Designing a nanobody against an Ekhidna receiver domain protein

How does a binder grip a surface where carboxylates lie among aromatic rings and small polar groups? Burying a charge costs hydration, while covering a ring takes a matching shape. This is the problem posed by a site on a response regulator receiver domain-containing protein from Ekhidna. All structures and binding effects here are model predictions, not experimental findings.

Target sequence: MNSKVIGLVDDEEVFHWLVESNVKMINDGCKFLSFFNGEEILNYLRSSPAVIPNILLLDLNMPVCSGWRFLENYANSAVKTEMDIYILSSSIDPEDKVRAKNFSIVREFVSKPISSDFLKRALNRFS

Starting nanobody, numbered sequentially along the chain: EVQLVESGGGVVQPGGSLRLSCVASRIIVEDEVIAWYRQTPGNQRDWLATIHNNGRISYADSVKGRFTVSRDNAKNTVYLQMNSLRPEDTALYYCRDLFLNYWGQGTLVTVSS

Backbone model:
Amino acid sequence: MNSKVIGLVDDEEVFHWLVESNVKMINDGCKFLSFFNGEEILNYLRSSPAVIPNILLLDLNMPVCSGWRFLENYANSAVKTEMDIYILSSSIDPEDKVRAKNFSIVREFVSKPISSDFLKRALNRFS
Amino acid sequence: EVQLVESGGGVVQPGGSLRLSCVASRIIVEDEVIAWYRQTPGNQRDWLATIHNNGRISYADSVKGRFTVSRDNAKNTVYLQMNSLRPEDTALYYCRDLFLNYWGQGTLVTVSS
């Protein structure tokens, strides 16, 4: 079985704990990386790290550096990796869905709270 | 068990400097990815800087040029040197091991006249 690395970008600490717990229940060998805003993950990726997420769960509405700012910088960056990006949103603004379609690297728009079935589907996409 | 202990916080006047320490036990900081954050009451933790195990360092735009991270492997310690401090730098400062998701207890920095 292939190891998976899943990342979460979200400003809410409790949500990170919840997602990590569910990922470990689904696949104990899956590595979980957590980031608290778009600036953190962007700088992480630009530092040529040995561990890079295969799958990134990206919240849009983060006060310091939004998911939008991350997507804009990442999509235009020479330091692109092959990540599947899933946008997470607790409320769906129709304009957000239209805007997200401009980023071909975004695989899916997903409502919070996320389900075990969603996580299983996302993790199994690489097998 | 892994521990990260911050120290070096205190009260300083605007324009002043402080050096924070993050002393680790049960891990080797040279092999880890260590990051600094700060938090004010009622707000999320703000990312400040990260030092990778490959030695690369990155900074949030808000502190670039004023804050410097360094590592002393012999003391198993990561430092945050804070210069040109401003009242808005007042916060509880934490270090964190990113891969293990371990946080220190925090050290308080107060910048006031």

The binder's framework and CDR2 lie along the target helix running through Glu40, Asn43, Tyr44 and Ser47, while CDR3 reaches the strand from Leu33 to Phe35. Each design edits the binder and is compared with the reference, the best design so far.

Is His52Tyr a neutral change as far as binding goes? Prediction: no, it is highly detrimental. In the reference, this CDR2 histidine rests against the target's Tyr44 and Ser47. With tyrosine, the binder has no reliable placement, perhaps because the longer ring does not fit against the helix.

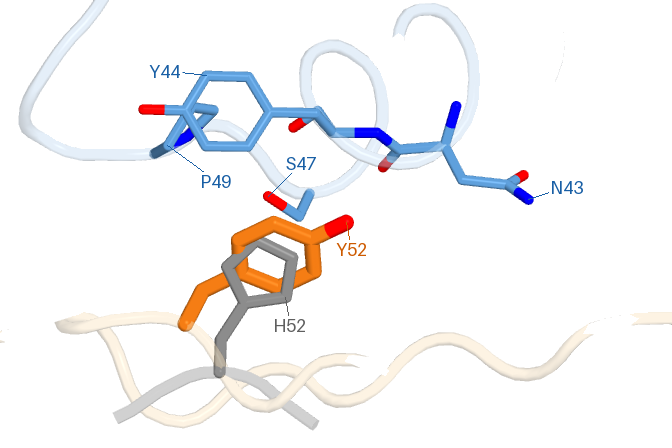
His52Tyr near target Asn43, Tyr44, Ser47 and Pro49, with the old side chain gray, the new one orange and target residues blue. Throughout, dashed lines are the polar contacts of just the one model drawn; some don't hold up in repeat predictions, and the text doesn't count them.

In which direction does Arg96Leu push binding? Prediction: sharply downward. Arg96 in CDR3 forms a salt bridge with the target's Glu40 and hydrogen bonds to both the backbone and side chain of its Ser34. Leucine can supply none of these, which may be why no dependable complex emerges.

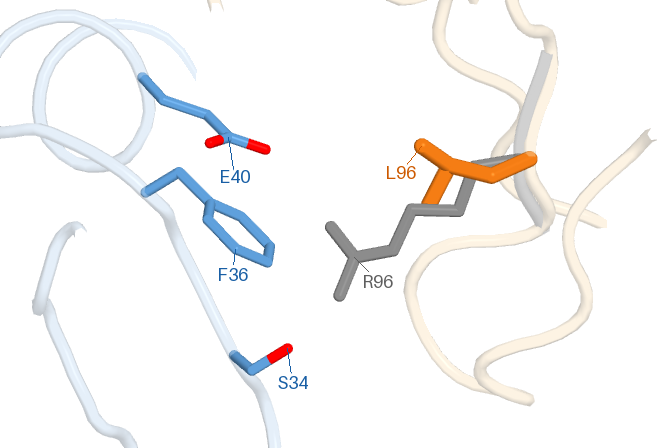
Arg96Leu laid onto the reference pose, with target Ser34, Phe36 and Glu40.

Is the Arg96Glu variant expected to strengthen or weaken binding? Prediction: to weaken it greatly. Its pose is uncertain, but glutamate would face the target's Glu40 with a like charge, and it cannot donate arginine's hydrogen bonds.

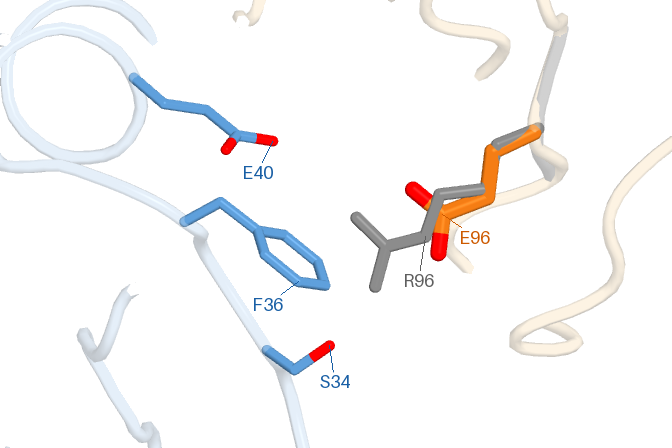
Arg96Glu superimposed on the reference pose, beside target Ser34, Phe36 and Glu40.

What happens when the binder carries Arg56Tyr? Prediction: binding probably deteriorates severely. Arg56 in CDR2 lies against the target's Ser47 and hydrogen bonds to its Ser48. The variant finds no convincing fit, suggesting that a rigid ring cannot replace a flexible donor at the helix end.

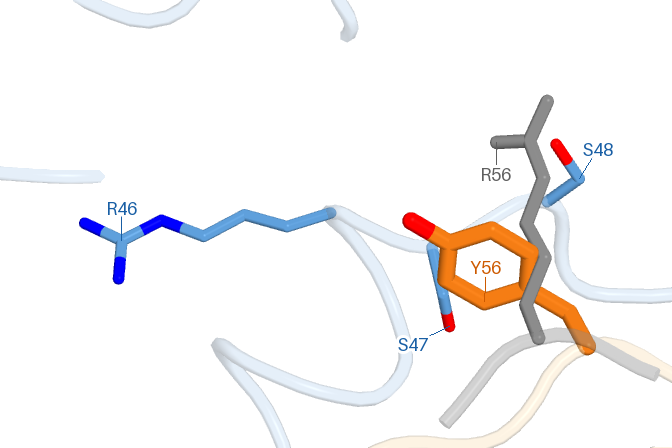
Arg56Tyr with target Arg46, Ser47 and Ser48.

Is Leu98Met neutral for binding? Prediction: no, it is detrimental. Leu98 in CDR3 nestles against the target's Phe35 and Tyr44. Methionine is also hydrophobic, yet leaves the pose in doubt, so leucine's branched shape may matter.

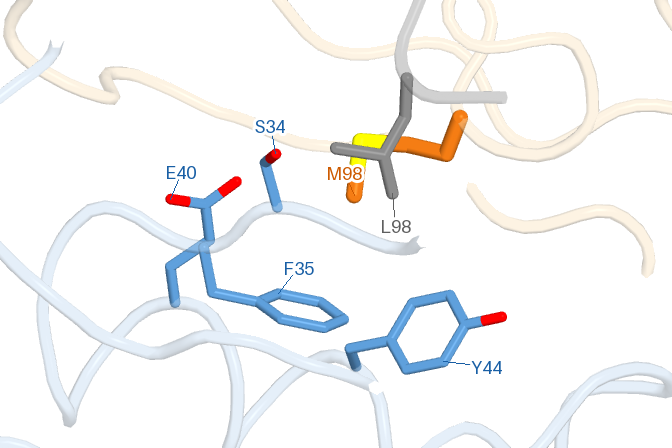
Leu98Met with target Ser34, Phe35, Glu40 and Tyr44.

Which way does Leu100Ser move binding? Prediction: upward. Neither residue at this CDR3 position keeps steady contact with the target. Elsewhere, the binder's His52 gains a hydrogen bond to Ser47 and its Gln44 touches Glu12, while its Arg96 trades the side-chain hydrogen bond to Ser34 for packing. The benefit seems indirect, possibly through the loop's shape. This design becomes the reference.

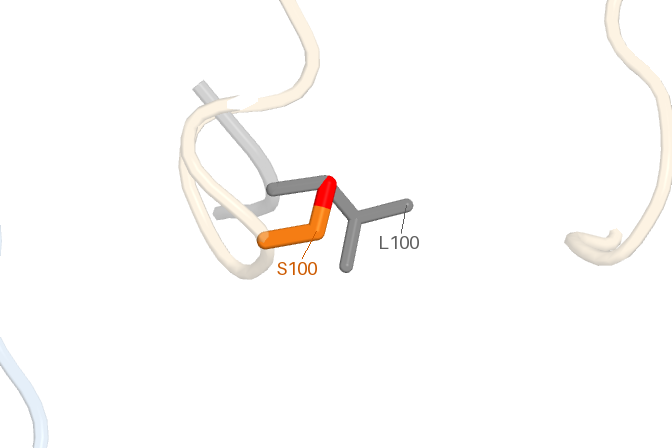
Leu100Ser, with no target residue close enough to be drawn.

Does Asn101Asp strengthen or weaken binding? Prediction: it weakens it greatly. In the new reference, Asn101 in CDR3 hydrogen bonds to the target's Glu20. Aspartate keeps the size but swaps a donor for a negative charge, a likely reason the complex can no longer be modelled with confidence.

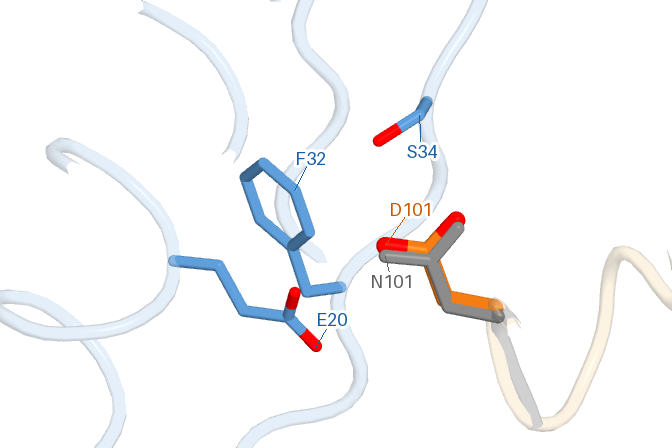
Asn101Asp laid onto the reference pose, with target Glu20, Phe32 and Ser34.

What becomes of binding with Leu98Gly? Prediction: it probably falls steeply. Glycine removes the side chain that meets the target's Phe35 and Tyr44, and may also loosen the loop. No reliable arrangement is found.

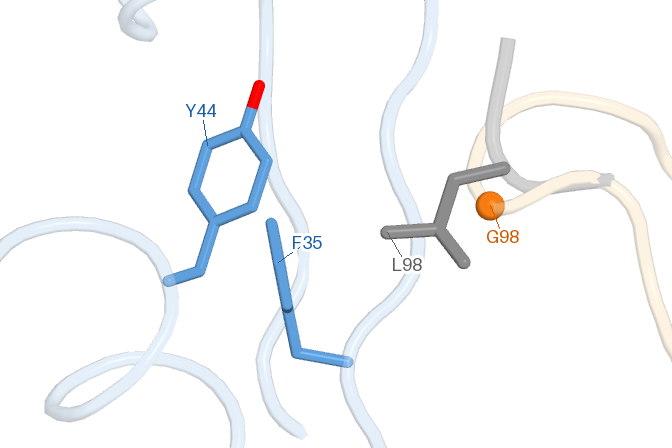
Leu98Gly placed on the reference pose, beside target Phe35 and Tyr44.

Is Leu98Glu a neutral edit? Prediction: no, it is very harmful. The placement is again uncertain, but a carboxylate would sit against the same two target rings and near Glu40. Together, the methionine, glycine and glutamate variants suggest a need for both hydrophobicity and the right shape.

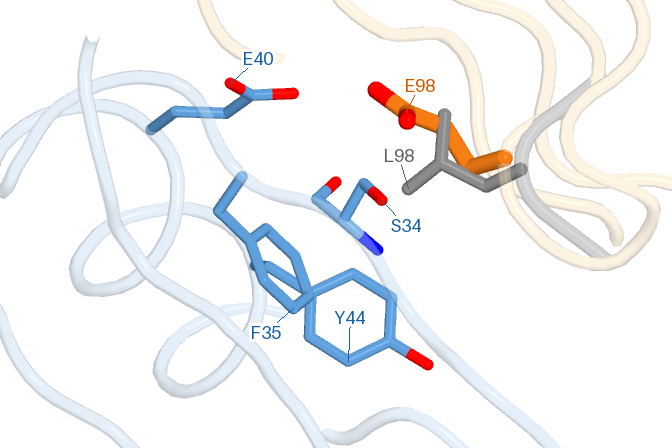
Leu98Glu superimposed on the reference pose, with target Ser34, Phe35, Glu40 and Tyr44.

In which direction does Ser58Tyr push binding? Prediction: far downward. Ser58 in CDR2 sits against the target's Asn43. Tyrosine yields no trustworthy pose, plausibly because there is little room beside the helix.

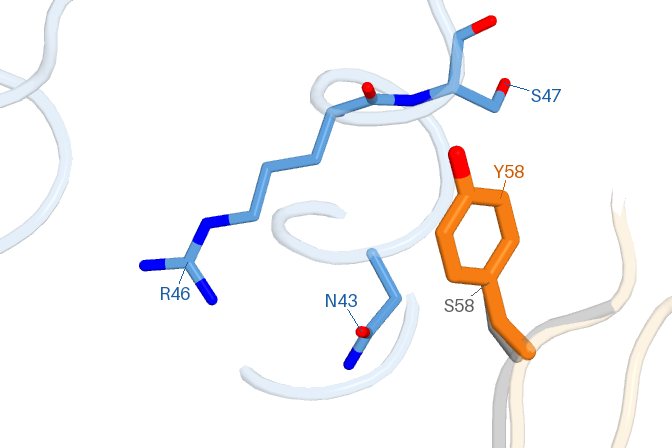
Ser58Tyr with target Asn43, Arg46 and Ser47.

Is Ser58Ala expected to strengthen or weaken binding? Prediction: to weaken it. Alanine still touches the target's Asn43, but the binder's framework Gln44 loses contact with Asp11 and Glu12. Smallness alone seems insufficient at position 58. The hydroxyl may suit these polar surroundings, although the local contacts do not show why.

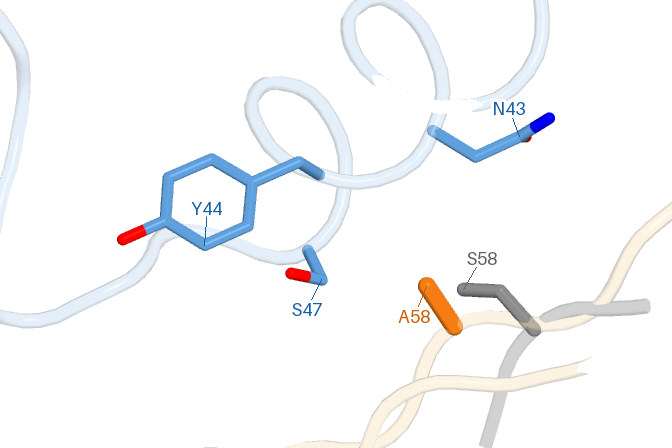
Ser58Ala with target Asn43, Tyr44 and Ser47.

What happens when the binder carries Val33His? Prediction: binding probably deteriorates severely. Val33 in CDR1 only grazes the target's Tyr44, whereas histidine packs against it, and the binder's Phe99 also gains contact with Lys31. However, the binder's His52 loses its hydrogen bond to Ser47. The new ring may disturb that neighbor, and added contact evidently need not mean a better fit.

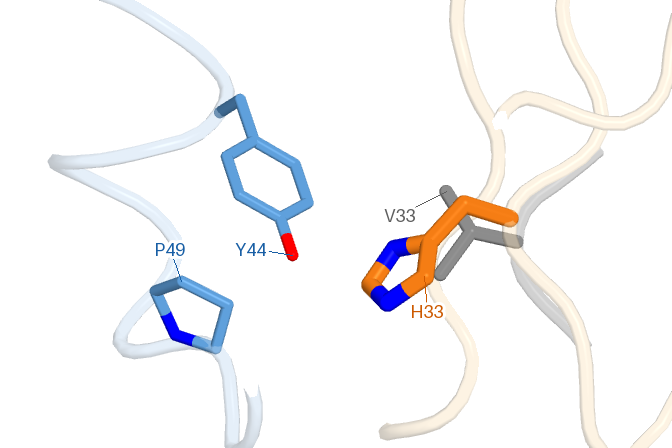
Val33His with target Tyr44 and Pro49.

Does Arg96Tyr leave binding unchanged? Prediction: no, it is highly detrimental. The reference arginine packs against the target's Ser34, hydrogen bonds to its backbone and pairs with Glu40. Tyrosine offers bulk and a hydroxyl, yet gives no credible complex. Like leucine and glutamate, it lacks the positively charged, multiple-donor group this spot appears to need.

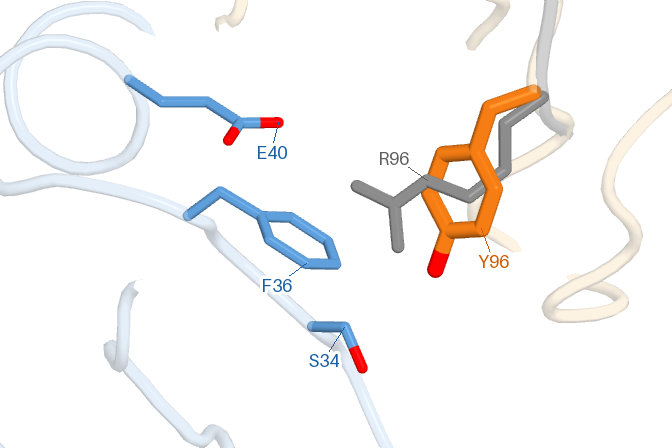
Arg96Tyr laid onto the reference pose, with target Ser34, Phe36 and Glu40.

Which way does Asn53Glu move binding? Prediction: upward. Asn53 in CDR2 has no lasting target contact, while the longer glutamate hydrogen bonds to the backbone of the target's Ala50. The binder's Val33 now packs against Tyr44 and its Arg96 regains the side-chain hydrogen bond to Ser34, although its Gln44 leaves Glu12. A backbone partner plausibly lets a carboxylate work even on this acidic target. This design, which retains Leu100Ser, becomes the reference.

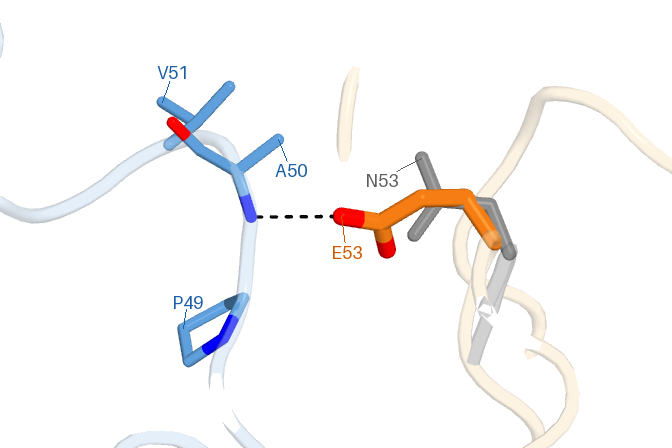
Asn53Glu with target Pro49, Ala50 and Val51.

Does Asn54Tyr strengthen or weaken binding? Prediction: it weakens it. Asn54 in CDR2 hydrogen bonds to the backbone of the target's Ser47 and Ser48, whereas tyrosine makes no steady contact. The binder's Arg56 also loses its bond to Ser48 and its Arg96 the side-chain bond to Ser34. New contact between binder Leu98 and target Leu33 apparently cannot compensate.

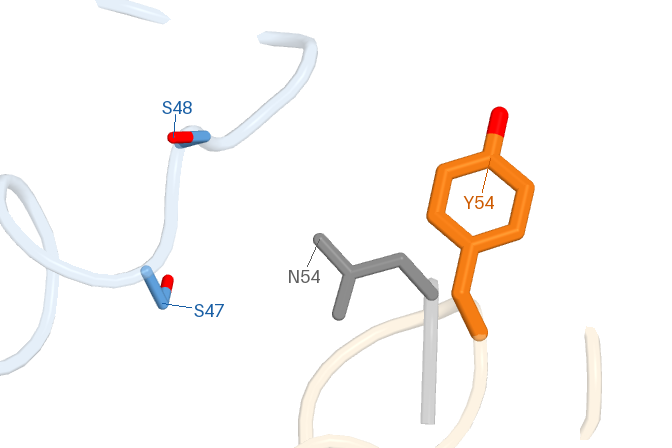
Asn54Tyr with target Ser47 and Ser48.

What happens to binding when Asn101Asp is made with Glu53 present? Prediction: it probably drops steeply again. Asn101 still hydrogen bonds to the target's Glu20 in the reference, and aspartate again leaves the pose unresolved, consistent with repulsion between the two acids.

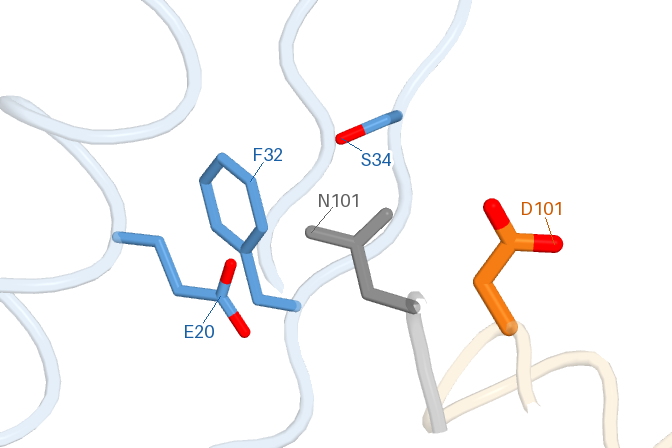
Asn101Asp placed on the updated reference pose, with target Glu20, Phe32 and Ser34.

The best design overall carries Asn53Glu/Leu100Ser. It is predicted to bind far better than the starting nanobody, with moderate confidence in the modelled interface.

Final sequence: EVQLVESGGGVVQPGGSLRLSCVASRIIVEDEVIAWYRQTPGNQRDWLATIHENGRISYADSVKGRFTVSRDNAKNTVYLQMNSLRPEDTALYYCRDLFSNYWGQGTLVTVSS

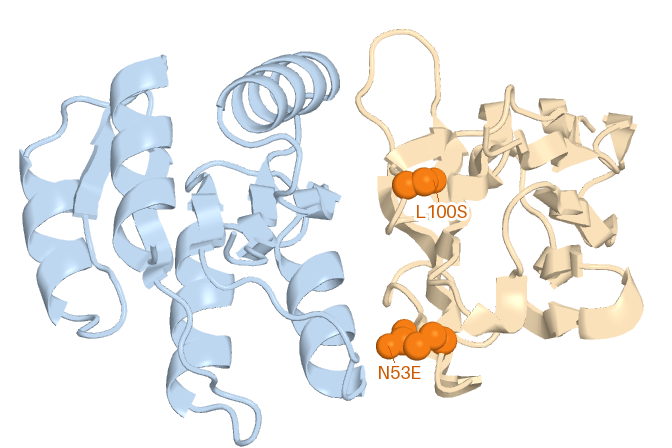
The final complex, with the target pale blue, the binder pale orange and the side chains that differ from the start as orange spheres.

What does this target want from a binder? In CDR3, the predictions favor arginine at 96 for the target's Glu40 and Ser34, leucine at 98 against its Tyr44, and asparagine at 101 as a donor to its Glu20. Serine is preferred to leucine at 100, away from direct contact. Along the helix and the following loop, they favor compact Val33, small polar Ser58, and hydrogen bonding from the binder's His52, Glu53, Asn54 and Arg56. The binder's Tyr37, Arg45, Trp47, Phe99 and Trp103 also contribute modelled contacts, but remain untested.

The predictions disfavor tyrosine at binder positions 52, 54, 56, 58 and 96, histidine at 33, and acids at 96, 98 and 101, near the target's own carboxylates. Even the mild edits Leu98Met and Ser58Ala are best avoided, as both are expected to cost binding.